The target was an acyl dehydratase from Mycobacteriales.

Target sequence: MSDASDRLWADDLSVGQIFEFGAHFVSEDELVDFARAWDPQDFHTDPDVAGRGPYGGLIASGLHTMSIYQKLNVTGVLNNWRVIAGKRLGDVEFLRPVRPGDTLTGSTVIDAIEFDDRDRALVTSSAELRNAEGKPVMRTVVEAYVHARPGRAHT

Starting nanobody (VHH), numbered sequentially along the chain: EVQLVESGGGLVQPGGSLTLSCAASGFTIGPVNVAWYRQAPGKKRELVAGIVGDWRLIYADSVKGRFTISRDNAKNSVYLQMNSLRAEDTAVYYCAAVVFDPSLGRVVRYWGQGTLVTVSS

The predicted pose of the binder on its target:
Amino acid sequence: MSDASDRLWADDLSVGQIFEFGAHFVSEDELVDFARAWDPQDFHTDPDVAGRGPYGGLIASGLHTMSIYQKLNVTGVLNNWRVIAGKRLGDVEFLRPVRPGDTLTGSTVIDAIEFDDRDRALVTSSAELRNAEGKPVMRTVVEAYVHARPGRAHT
Amino acid sequence: EVQLVESGGGLVQPGGSLTLSCAASGFTIGPVNVAWYRQAPGKKRELVAGIVGDWRLIYADSVKGRFTISRDNAKNSVYLQMNSLRAEDTAVYYCAAVVFDPSLGRVVRYWGQGTLVTVSS
């Protein structure tokens, strides 16, 4: 009951607020293992084929990049919020390839907070993942419900 | 050594203008997230303006239309142009940068020492 007492209510969030992610190192083993399981295209799984292709080497599945985003968002942001549920993961753009040896970081920015009559708010956020050189690799827009403080007046 | 050094603070009349500067050394400002924060006595430090990646400029609602953040990569500097200043803008202003440090393998937030802005008749 009190184990989440230091997590943020939706009322504690502000439009324009910026949250920074930590970092995730992308090993070749994790990249290939993910692709073999979930996106087994040969330029994600076979270094020789990928090396002869237009990318000049292995690149991560876009789904793997999305999964890294979710890990960084949970560990750096959502674990500190009173999240109810994800509603939408949308507007996903893959902007640059992710390669073995890359380290990914990123940010999320609150775009909107829409309180309703059920003591919650729909929080809309934009996120960008970046490589170690600061170049964007992925962007997305996410909607999640977050608990509001009980008894909040409706707007 | 990473350093952020703010300058340009001072005493100004309501309705006046100031430009704050933040000079960065020990890293290249262009690829990083940079921001201005402020802290009035007895209050929490709050975001004023930020440049997030290549894609977002963020302003607090209280400063929209009056303040402009910018970055000059050639001078390795960040600026805050403050127009139409009000008494409630009185605070210590801090420059911040979020930098991935490859030698540490992690993201580090750096702060400047602050520059005081006083808006008073």

Every structure and outcome here reflects a model's prediction, not a laboratory measurement.

## Variant 1: W55Y

Taken on its own, W55Y was predicted to disfavor binding relative to the starting design, the first template. In CDR2, Trp55 had lain against the target's strand residues Ser126, Ala127, Glu128 and Arg139. With tyrosine the binder could not be placed reliably, perhaps because the smaller ring covered too little of that patch. The edit was dropped.

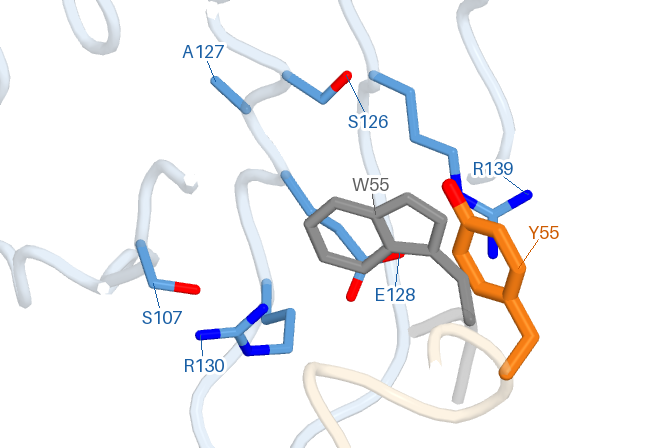
W55Y, with the old side chain gray, the new one orange and target residues blue, including Ser126, Ala127, Glu128 and Arg139. These views use one predicted model apiece and draw its polar contacts as dashes; the text follows the consensus of the predictions, so the two can differ.

## Variant 2: R56K and G105I

The binder with R56K and G105I was a weaker predicted hit than the template, which stayed. Arg56 in CDR2 had rested on target Val109 and formed a salt bridge with target Asp111, while Gly105 in CDR3 had grazed target Ala23. The variant's placement was uncertain, so the contacts could not separate the two edits.

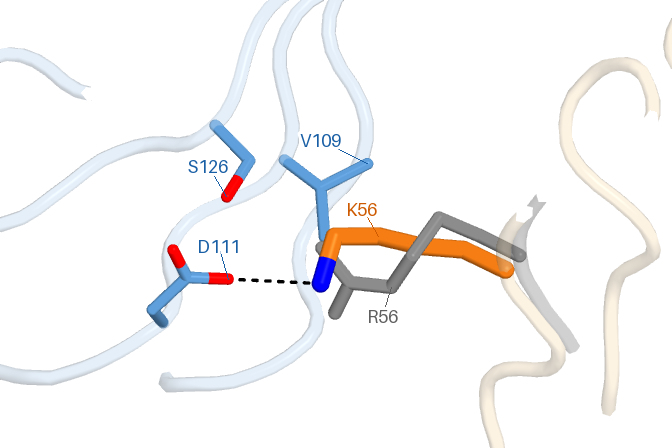
R56K beside target Val109, Asp111 and Ser126.

## Variant 3: W55E and R109Y

The W55E and R109Y variant probably bound less strongly, according to the model, and was discarded. Glutamate replaced a broad aromatic surface with a negative charge near target Glu128, a plausible mismatch. However, the binder's Arg109 in CDR3, which had brushed target Glu20, changed too, and no dependable complex emerged.

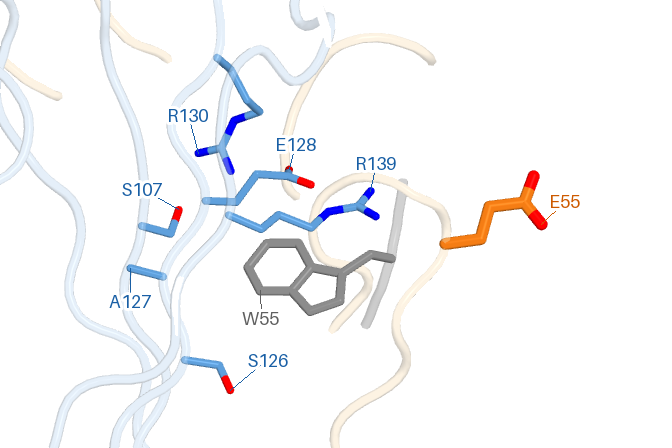
W55E overlaid on the template's pose, near target Ser126, Ala127, Glu128 and Arg139.

## Variant 4: P31G

By the model's reckoning, the P31G variant was a stronger binder, and it became the template. Pro31 in CDR1 had lightly touched target Glu133 and Gly134; glycine made similarly faint contact with target Arg130 and Gly134. Nearby, the binder's Asn33 gained a hydrogen bond to target Arg130, suggesting that removing proline's rigid ring let the loop settle more favorably.

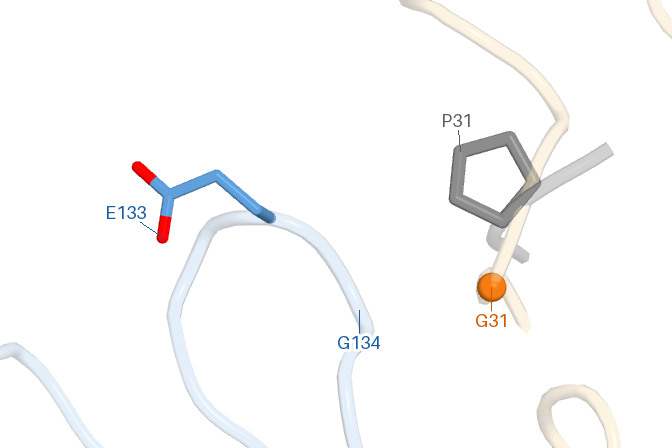
P31G beside target Glu133 and Gly134.

## Variant 5: R56K

Carrying R56K, the binder was expected to attach about as firmly as the template, which was retained. Lysine kept the packing against target Val109 but lost the salt bridge to target Asp111, so that bridge seemed dispensable here. This cast suspicion on G105I in variant 2, although the template had since changed.

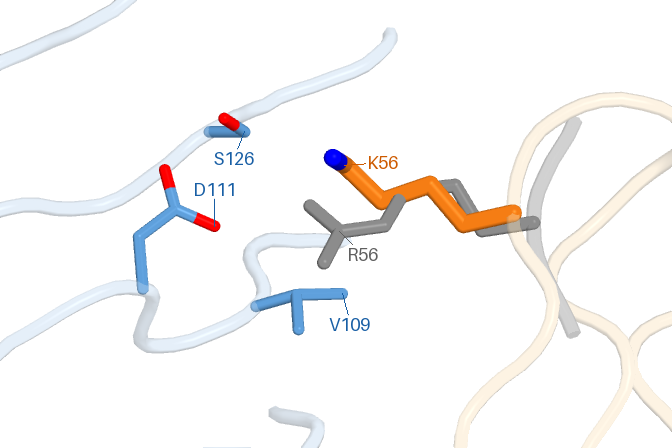
R56K with target Val109, Asp111 and Ser126.

## Variant 6: G30R

With G30R, predicted recognition of the target deteriorated sharply, and the edit was dropped. Gly30 in CDR1 had only skimmed target Glu133, and the variant had no reliable docking position, so the contacts did not explain the loss. Arginine may have been too bulky, or the loop may have needed glycine's backbone freedom.

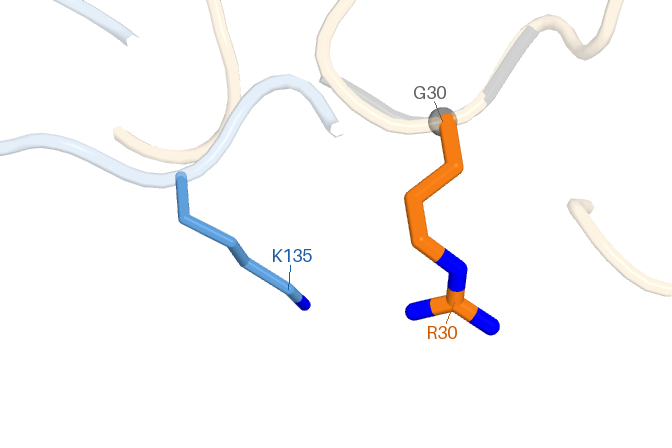
G30R overlaid on the template's pose, near target Lys135.

## Variant 7: R56N and F100Q

Taken together, R56N and F100Q appeared to disfavor binding greatly in the model, and neither was kept. Phe100 in CDR3 had packed against target Ala23 and Thr103, and Arg56 had engaged target Val109 and Asp111. The model found no convincing arrangement afterward. Smaller polar side chains could have weakened the packing at either site.

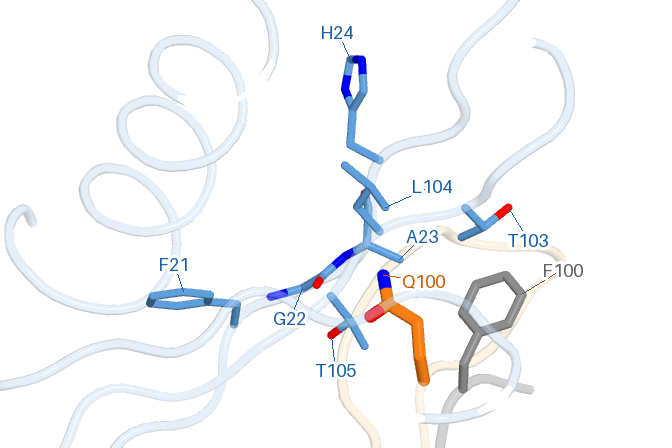
F100Q overlaid on the template's pose, near target Gly22, Ala23, Thr103 and Thr105.

## Variant 8: G31S and N33K

The binder with G31S and N33K was a far weaker predicted hit and was set aside. Asn33 in CDR1 had hydrogen-bonded to target Glu20, Ser107 and Arg130. A long, positive lysine might have disrupted that network and repelled the arginine, while serine might have restricted the loop. Without a trustworthy structure, both remained possible.

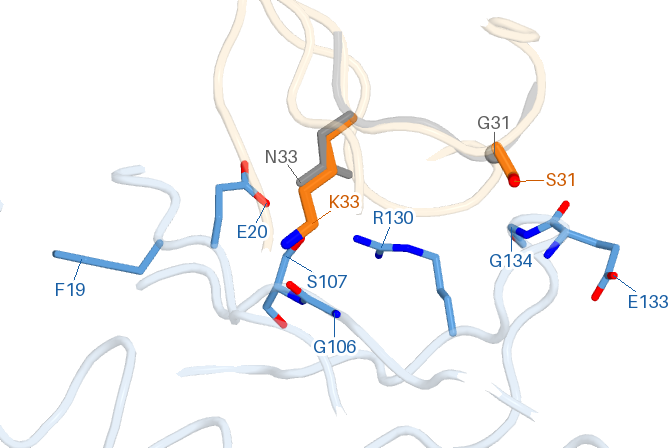
N33K and G31S overlaid on the template's pose, near target Glu20, Ser107, Arg130 and Gly134.

## Variant 9: G31P and V34M

The G31P and V34M variant probably bound much less strongly, as modelled, and the template stood. Restoring proline reversed the earlier favorable edit beside target Arg130 and Gly134. The binder's Val34 had made no consistent target contact, but methionine could have disturbed the loop's support. The predicted complex was too uncertain to tell.

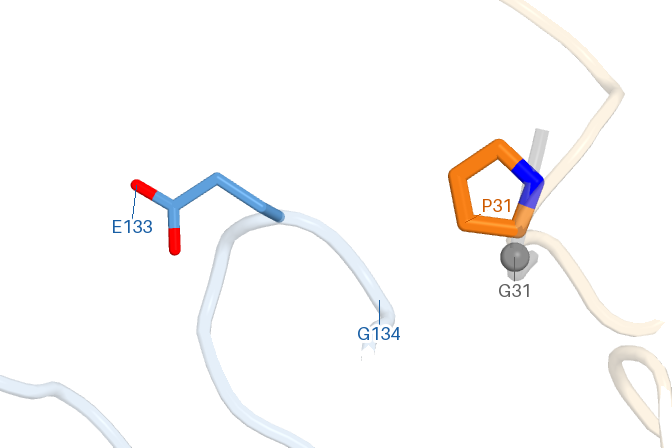
G31P beside target Glu133 and Gly134.

## Variant 10: V32N and N33D

By the model's reckoning, the V32N and N33D variant was a stronger binder, and both edits entered the template. Asp33 kept the hydrogen bond to target Ser107 and formed a salt bridge with target Arg130, which may have outweighed its closeness to the target's negative Glu20. The binder's Leu47 and Ile58 also gained packing against target Ile18 and Val109, respectively. Position 32 had no lasting target contact before or after, though an indirect contribution remained possible.

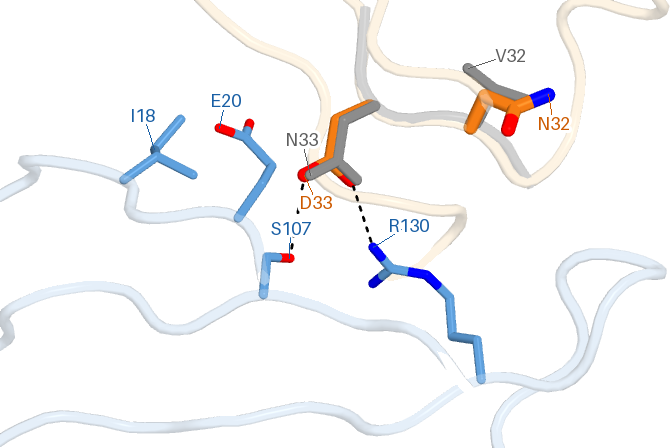
N33D and V32N with target Ile18, Glu20, Ser107 and Arg130.

## Variant 11: R109A

Carrying R109A, the binder was predicted to attach far less firmly, so arginine stayed. In this template, the binder's Arg109 formed a salt bridge with target Glu20. Alanine had neither the reach nor the charge for it, and the model no longer settled on a binding mode. An initially marginal contact had apparently become important.

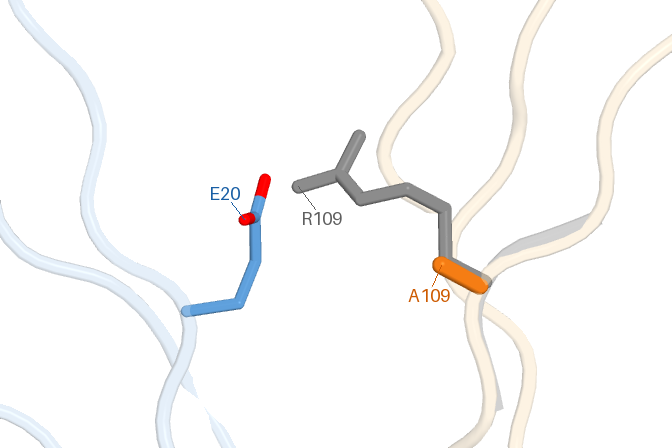
R109A overlaid on the template's pose, near target Glu20.

## Variant 12: D33W and V98K

Once D33W and V98K were made, computed recognition deteriorated severely, and both were discarded. Tryptophan removed the charge that had paired with target Arg130 and added bulk at a polar site. Val98 in CDR3 had packed against target Glu20; lysine offered a complementary charge but may not have fitted. No credible placement was available to distinguish these effects.

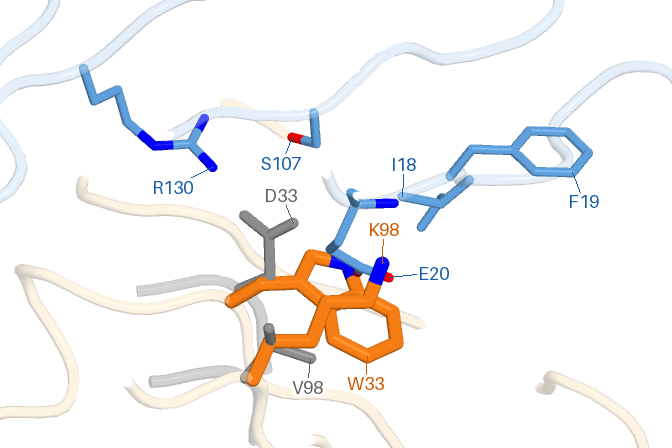
D33W and V98K overlaid on the template's pose, near target Glu20, Ser107 and Arg130.

## Variant 13: I58V and R106E

Taken together, I58V and R106E were predicted to favor binding, and both joined the template. In CDR2, the shorter Val58 still lay against target Gly16 and Ile18 but lost isoleucine's contact with target Val109. Position 106 in CDR3 made no persistent target contact with either charge. The contacts did not explain the gain, and neither edit was tested alone.

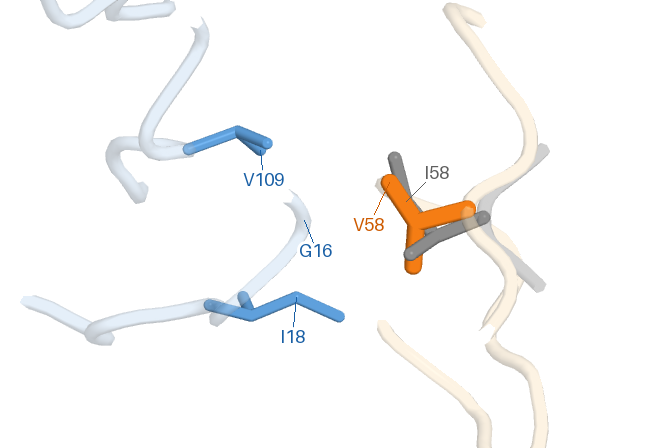
I58V beside target Gly16, Ile18 and Val109.

## Variant 14: W55K and R56L

The binder with W55K and R56L was a much weaker predicted hit and was not kept. Lys55 lost tryptophan's steady packing across target Ser126, Ala127, Glu128 and Arg139. Leu56 still met target Val109 but could not pair with target Asp111. Since variant 5 had tolerated losing that bridge, the missing tryptophan was the likelier cause, though this was not isolated.

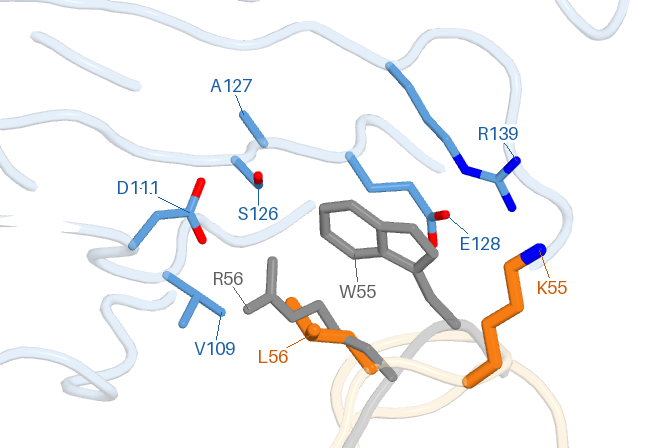
W55K and R56L with target Val109, Asp111, Ser126, Ala127, Glu128 and Arg139.

## Variant 15: G53T and R109N

The G53T and R109N variant probably bound far less strongly, by prediction, and left the template unchanged. Gly53 in CDR2 had just reached target Arg130, where threonine might have caused crowding. Asparagine could not preserve the salt bridge to target Glu20, echoing R109A. Again, the binder's position was unresolved.

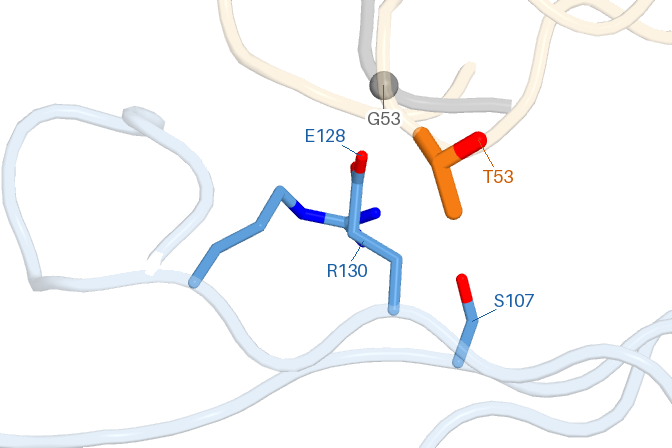
G53T overlaid on the template's pose, near target Ser107, Glu128 and Arg130.

## What the predictions favored

The best design was variant 13, which carried P31G, V32N, N33D, I58V and R106E. It was predicted to be far better than the start, with moderate confidence in its interface.

Final sequence: EVQLVESGGGLVQPGGSLTLSCAASGFTIGGNDVAWYRQAPGKKRELVAGIVGDWRLVYADSVKGRFTISRDNAKNSVYLQMNSLRAEDTAVYYCAAVVFDPSLGEVVRYWGQGTLVTVSS

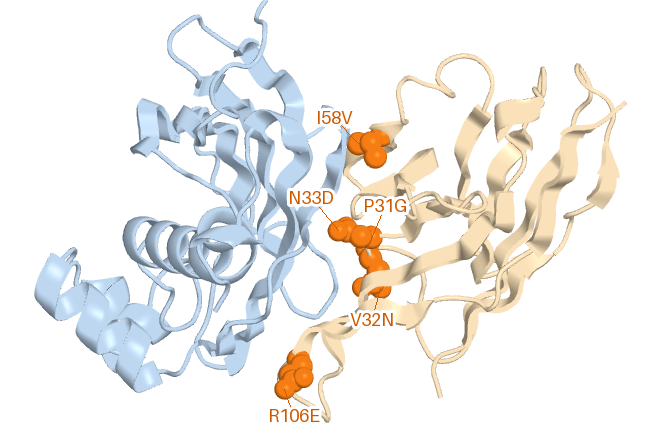
The final complex, with the target pale blue, the binder pale orange and side chains that differ from the start as orange spheres.

On this largely strand-built surface, the predictions favored broad packing alongside well-placed charges. The best-supported choices were a large aromatic Trp55 across target Ser126 to Glu128 and Arg139, a long, positive Arg109 facing target Glu20, and glycines at binder positions 30 and 31. Binder position 33 suited a short polar side chain beside target Ser107 and Arg130, with aspartate favored when accompanied by Asn32.

The binder's Leu47, Val52 and Val58 supplied hydrophobic cover for target Ile18, while its Val98, Phe100 and Val107 packed against target Glu20, Ala23 and Gly22, respectively; none was tested alone. Binder position 56 accepted arginine or lysine. The predictions argued against replacing Trp55, removing the charge of Arg109, or putting arginine at 30 or proline at 31. Less directly, paired edits warned against bulky side chains at 33 and polar replacements for Val98 or Phe100.